# Nanobody design against a DUF3368 domain-containing protein

The starting design is a nanobody (VHH) of 120 residues, modelled with all three CDR loops against a DUF3368 domain-containing protein from Bacteroidota. All structures and effects described here are model predictions that no experiment has verified.

Target sequence: MPEELVISDASPLIALVDIGRVDLLRKMYQRVLITDVVRGEIHSELPEWIEVSTDYEVQQYQLLCLELDAGEASAIALALKQTASRIILDERKGRIVAKRLNLKVTGTVGLIVKAKEAGLITSGKVVLDLLAEHGFWLSEKLKRQILARMGESENE

Starting design: QVKLQQSGGGLVQPGGSLRLSCAASESINVNHKYGWYRQAPGNQRELVATITSYGSTKYADSVKGRFTISRDNAKNTVYLQMNNLEPGDTAVYYCNLRLKPPYKDSEDYWGQGTQVTVSS

A model of the two together, with the target as the first chain:
Amino acid sequence: MPEELVISDASPLIALVDIGRVDLLRKMYQRVLITDVVRGEIHSELPEWIEVSTDYEVQQYQLLCLELDAGEASAIALALKQTASRIILDERKGRIVAKRLNLKVTGTVGLIVKAKEAGLITSGKVVLDLLAEHGFWLSEKLKRQILARMGESENE
Amino acid sequence: QVKLQQSGGGLVQPGGSLRLSCAASESINVNHKYGWYRQAPGNQRELVATITSYGSTKYADSVKGRFTISRDNAKNTVYLQMNNLEPGDTAVYYCNLRLKPPYKDSEDYWGQGTQVTVSS
């Protein structure tokens, strides 16, 4: 069964769109939300099942903008208004702020690991290589750690 | 370490146009954002425009409709096209590159600055 609600920042969503795997969000979550701010940062077409919401407190959004880019700030503000939500963030400062606010935080890589564990991905290496081709570059150390978590090795 | 080399700029009459260029010393393979900032004497440096690695742009209200930020990935170069220039646009313009690798601190790189003067 798909998990609860997830809210995504632009960068993770663009990464999934670029590699043709935005379907993973549909398969893993009951609802996928982005803010109007995040939607404005994404120029490509999005599946109709990705919901756009403006249900966030403007004052919270404005305060978060003191430390964070607008997309991240709006996504966190939206998440604060939702019950049992998860936020997808890759930027370090945004992840720290979200965690301090007691939000459930997942990165793009964590999503891929979960998708592999759920049997939604045949090869994690293929997905990570596709991500790297589209500007989602990981250090070799981190890539090896992630592949090991998925039961995959770079050794032949 | 990435180096940013700026070019363009100069003296122009009100209503004129200039194009600023900023070339990065290497291809940028991580998520990133280019920005143009400007600083007039006695003022704080202010944001003019940004463009993300996804192509999303943002402009200061004072330049909307007159300035256009763009990029050429083959040349590792970002541009600022400035049209209908006004005396208030006079400033030193700085190119910024912010690298945004996943799960790491962002890194900022700055160009050397280019003078733009709008005067009769």

Numbering is sequential along each chain and follows no antibody scheme. In CDR1, V30 rests on target W137, N31 forms a backbone hydrogen bond with target G135, and K33 forms a salt bridge with target D69. In CDR2, Y54 lies against target S11 and I14, and S56 against target E41. In CDR3, K100 and D105 pair with target D69 and R92, P102 covers target F136 and L138, and Y103 reaches among target D90, R95 and G107 to V109.

Each variant is made from, and compared with, the current lead, initially this design. Changes always refer to binder residues.

1. P102G removes the CDR3 proline ring that lies on target F136 and L138. Relative to the current lead, the change seems to strongly disfavor predicted complex formation. The model finds no reliable pose. Glycine offers no side chain to these hydrophobic residues and probably loosens a loop that proline holds in shape.

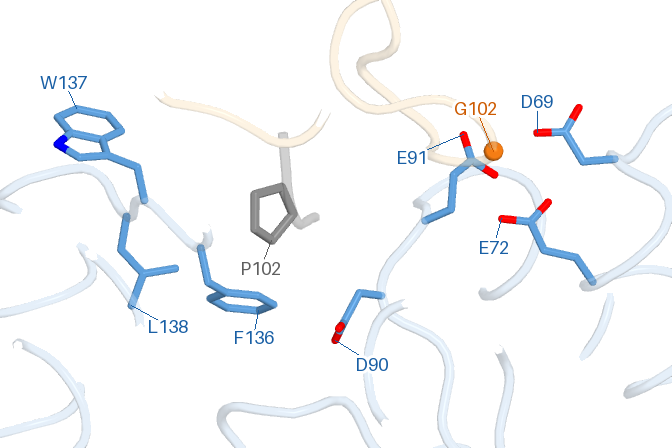
P102G overlaid on the earlier pose near target F136, W137 and L138, with the old side chain gray, the new one orange and target residues blue. Each close-up shows one of several predicted models, with close polar atoms joined by dashes; only those that persist from model to model count as bonds in the text.

2. N29S, Y54H and P102S span all three loops. N29 grazes target G135 and W137, Y54 hydrogen bonds to S11 and lies against I14, and P102 covers F136 and L138. The combination is predicted to weaken binding greatly, and its placement is uncertain. Losing the proline may be enough, as in variant 1, but the three effects cannot be separated.

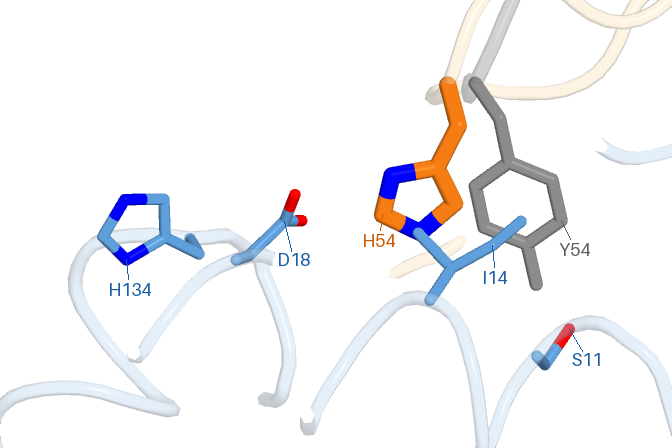
Y54H with target S11, I14, D18 and H134.

3. Y54N replaces only the CDR2 tyrosine that contacts target S11 and I14. For predicted binding, the change is harmful. No dependable pose emerges. Asparagine can still hydrogen bond, but it is shorter and more polar, which suggests that the ring's reach and nonpolar surface matter beside I14.

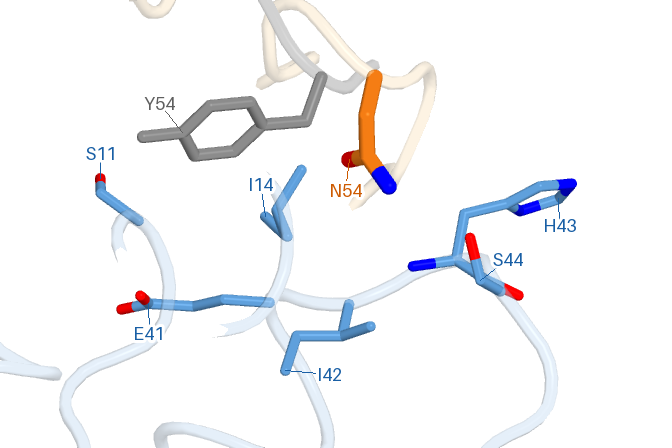
Y54N with target S11, I14, E41 and H43.

4. K104E reverses the charge of a CDR3 residue that only brushes target R92. Predicted binding is enhanced, and this variant becomes the current lead. E104 itself just grazes R92 and S139, while K100 gains a salt bridge to target E91 and Y103 gains contact with target L138. Removing a positive charge near R92 may relieve repulsion and let the loop settle.

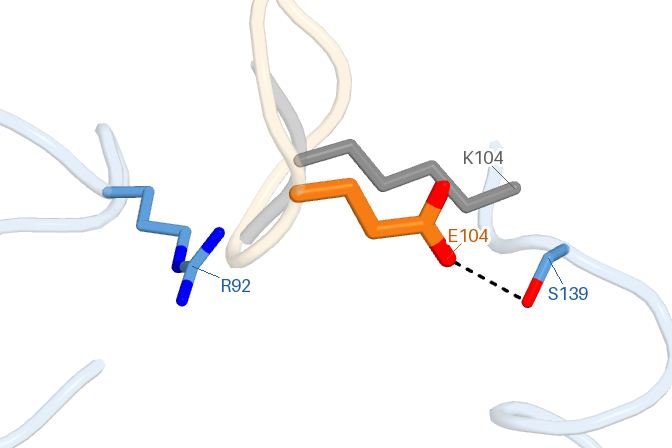
K104E with target R92 and S139.

5. V30I, K100R and P102A come together. V30 rests on target W137, K100 bridges D69 and E91, and P102 lies on F136 and L138. Relative to the current lead, the set seems to strongly disfavor complex formation in the model, which cannot place it with confidence. The first two changes preserve chemical character, so the lost proline is a plausible cause, though it is not isolated here.

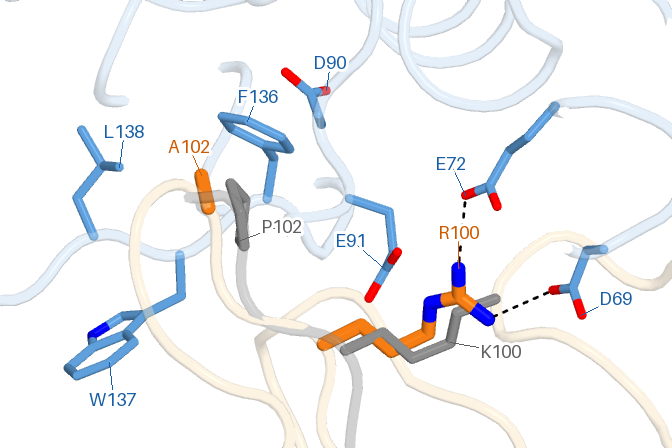
P102A and K100R with target D69, E91, F136 and L138.

6. Y54D, G55F and K100F alter CDR2 and CDR3. Y54 now leans on target I14, G55 is in faint contact with H43, and K100 pairs with D69 and E91. Binding is predicted to be much weaker, with no trustworthy pose. Any of the three could contribute: aspartate brings charge to a hydrophobic contact, F55 adds bulk where there was none, and F100 cannot form salt bridges.

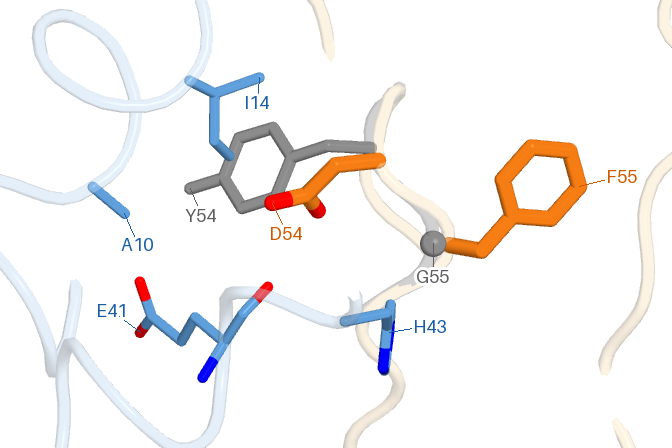
Y54D and G55F overlaid on the earlier pose near target A10, I14, E41 and H43.

7. V30E puts an acid in place of the CDR1 valine resting on target W137. The change is very harmful to predicted binding, and the model does not settle on a pose. A carboxylate is costly to strip of water, and the tryptophan ring probably offers little in return.

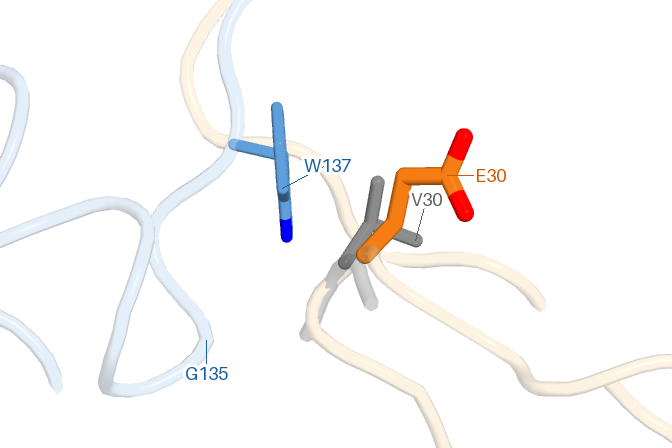
V30E overlaid on the earlier pose near target G135 and W137.

8. V30M gives the same position, against target W137, a longer nonpolar side chain. Predicted binding improves, and the variant becomes the current lead. M30 keeps the W137 contact and binder P101 joins it, although K100 loses its bridge to target E91 and P102 its contact with target L138. Flexible methionine may fit the broad ring better than short, branched valine.

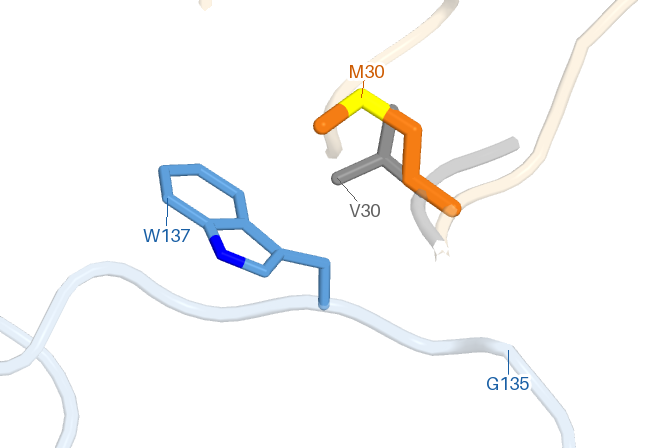
V30M with target G135 and W137.

9. Y54P, K100L and D105R replace a tyrosine lying on target A10, I14 and E41, and the salt-bridge partners of target D69 and R92. Relative to the current lead, they seem to strongly disfavor the modelled complex. P54 only skims I14, D18, H134 and G135, and binder S56 loses contact with E41. L100 touches target E91 but cannot pair with D69, and R105 puts a positive charge beside R92. Lost packing and poorer charge matching probably both contribute.

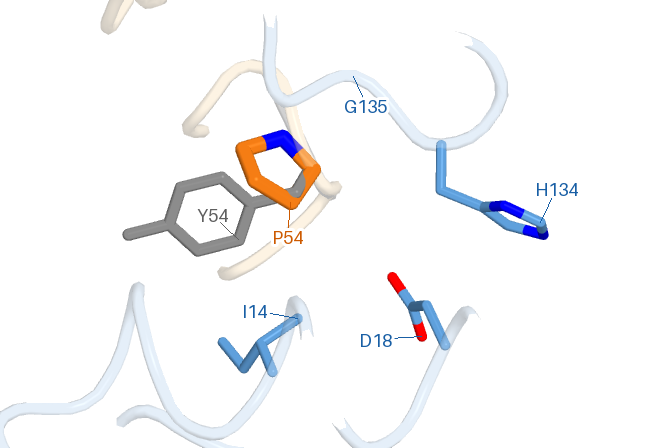
Y54P, with the old binder overlaid on the new pose, near target I14, D18, H134 and G135.

10. D105Y replaces the CDR3 aspartate that lies against target R92 and forms a salt bridge with it. The change is predicted to weaken binding sharply. Y105 still lies against R92, and binder N31 gains a hydrogen bond to target S11, but the salt bridge is gone. Contact with this arginine apparently cannot substitute for an opposite charge.

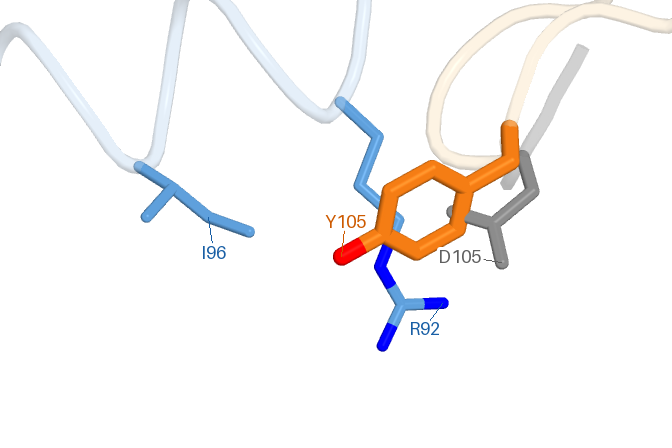
D105Y with target R92 and I96.

11. S56Q, K100Y and Y103N are combined. S56 touches target E41 and bonds to H43 through its backbone, and K100 pairs with D69. Y103 hydrogen bonds to D90 and the backbone of T108 and V109, while its contacts include R95, L138 and L142. For predicted binding, the combination is very harmful, and no reliable pose results. Asparagine probably cannot span the tyrosine's site, though the other changes may share the blame.

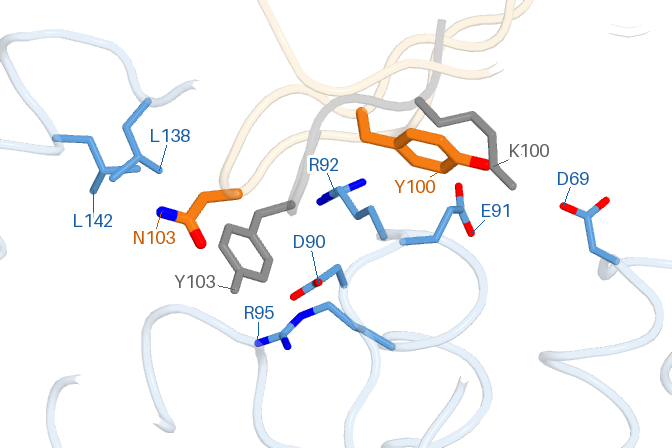
Y103N and K100Y with target D69, D90, R95, L138 and L142.

12. P102Q puts a long polar side chain in place of the proline lying on target F136. Predicted binding is greatly diminished, and the placement is uncertain. Since both glycine and glutamine fare badly as single changes, the position likely needs proline's compact ring, its backbone restraint, or both.

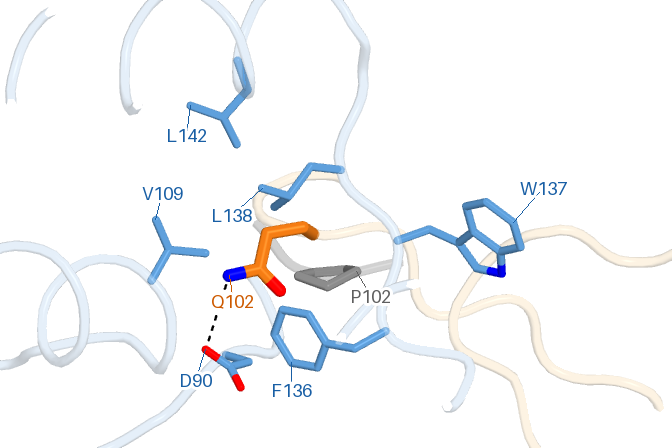
P102Q with target F136, W137 and L138.

13. Y103L, E104Q and D105E alter consecutive CDR3 residues. Y103 holds its network around target D90 and V109, E104 brushes R92, W137 and S139, and D105 pairs with R92. Relative to the current lead, the trio seems to strongly disfavor predicted complex formation, leaving no dependable pose. Leucine lacks the tyrosine's ring and hydroxyl, and the longer glutamate may misalign the salt bridge, but neither is tested alone.

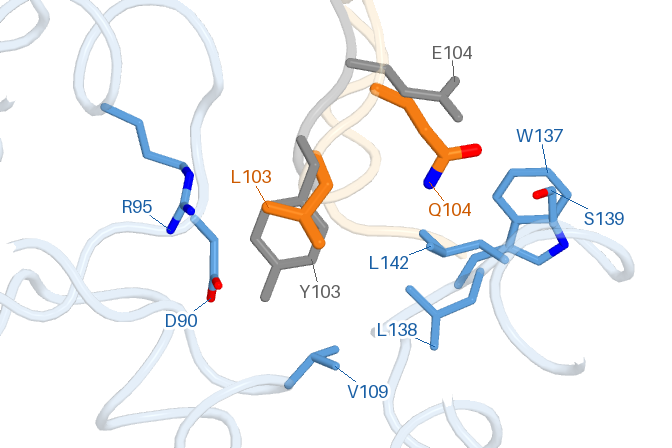
Y103L and E104Q with target D90, R95, V109, W137 and S139.

14. Y54L, G55Q and Y103N replace both interface tyrosines and a CDR2 glycine. Y54 lies on target A10, I14 and E41, G55 bonds to H43 through its backbone, and Y103 sits among D90, R95 and V109. Binding is predicted to weaken greatly, and the model cannot place the variant with confidence. Losing two aromatic contacts is a likely cause, and glutamine may also disturb the backbone at position 55.

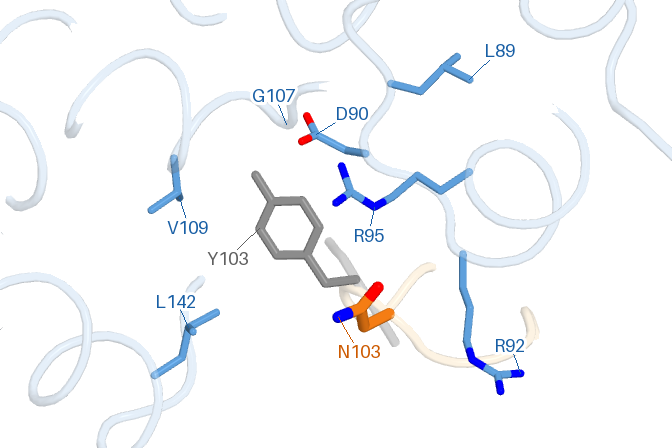
Y103N with target D90, R95, G107 and V109.

15. H32Y, S56A and E104Q touch each loop once. H32 has no consistent target contact, S56 meets target E41 and bonds to H43 through its backbone, and E104 grazes R92, W137 and S139. Together they are beneficial for predicted binding, and the variant becomes the current lead. Y32 likewise has no lasting contact, A56 stays on E41 without the H43 bond, and Q104 remains peripheral. These contacts do not explain the gain, and no single change can be credited. Position 104 evidently need not be acidic, so variant 4 may have benefited mainly from losing lysine.

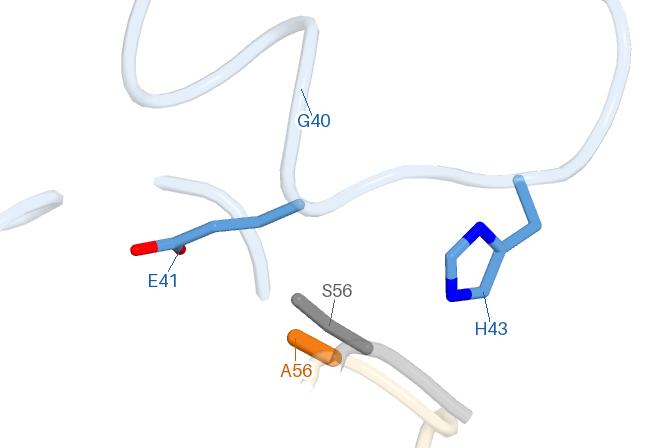
S56A with target G40, E41 and H43.

16. N31F replaces a CDR1 asparagine that now only brushes target S11 and G135. Predicted binding is greatly diminished, with no trustworthy pose. Such light contacts do not account for the size of the loss; the ring may crowd the site or reshape the loop.

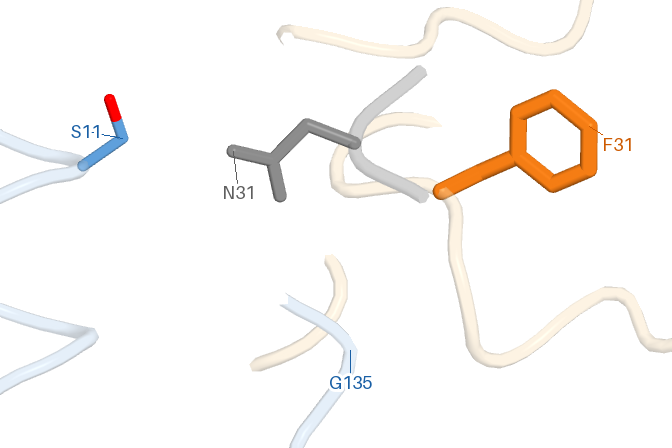
N31F with target S11 and G135.

## Final design

The best design overall is variant 15, which differs from the start by V30M, H32Y, S56A and K104Q. It is predicted to bind far better than the starting design, and confidence in its modelled interface is moderate.

Final design: QVKLQQSGGGLVQPGGSLRLSCAASESINMNYKYGWYRQAPGNQRELVATITSYGATKYADSVKGRFTISRDNAKNTVYLQMNNLEPGDTAVYYCNLRLKPPYQDSEDYWGQGTQVTVSS

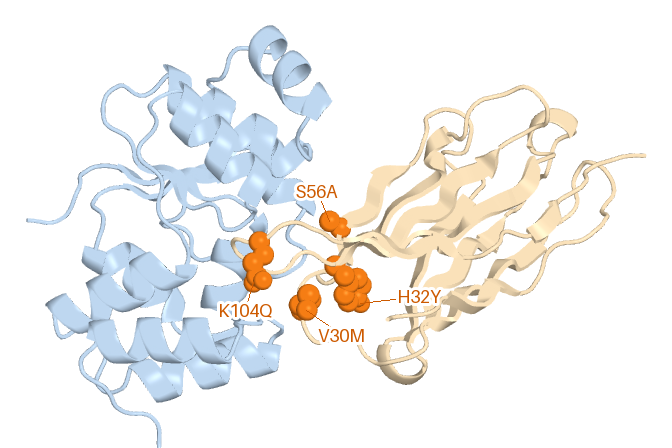
The whole final complex, with the target pale blue, the binder pale orange and side chains that differ from the start as orange spheres.

## What the target wants

The predictions favor a CDR3 with proline at 102 against target F136 and tyrosine at 103, which packs among target D90, R95, G107 and V109 and hydrogen bonds to D90 and the T108 and V109 backbone. On either side they favor matched charges: K33 and K100 toward target D69, K100 also toward E91, and D105 toward R92. Single changes support P102 and D105, whereas the case for K100 and Y103 rests on contacts and combined changes, and that for K33 on contacts alone.

Target W137, covered by binder N29, M30 and P101, is predicted to prefer a nonpolar partner at 30, with methionine the best tried. Target A10 and I14 suit tyrosine at 54, followed by small residues at 55 and 56 beside target H43 and E41. The predictions argue against replacing P102 or Y54, placing an acid at 30 or a bulky ring at 31, giving up the negative charge at 105, and bringing positive charge near target R92.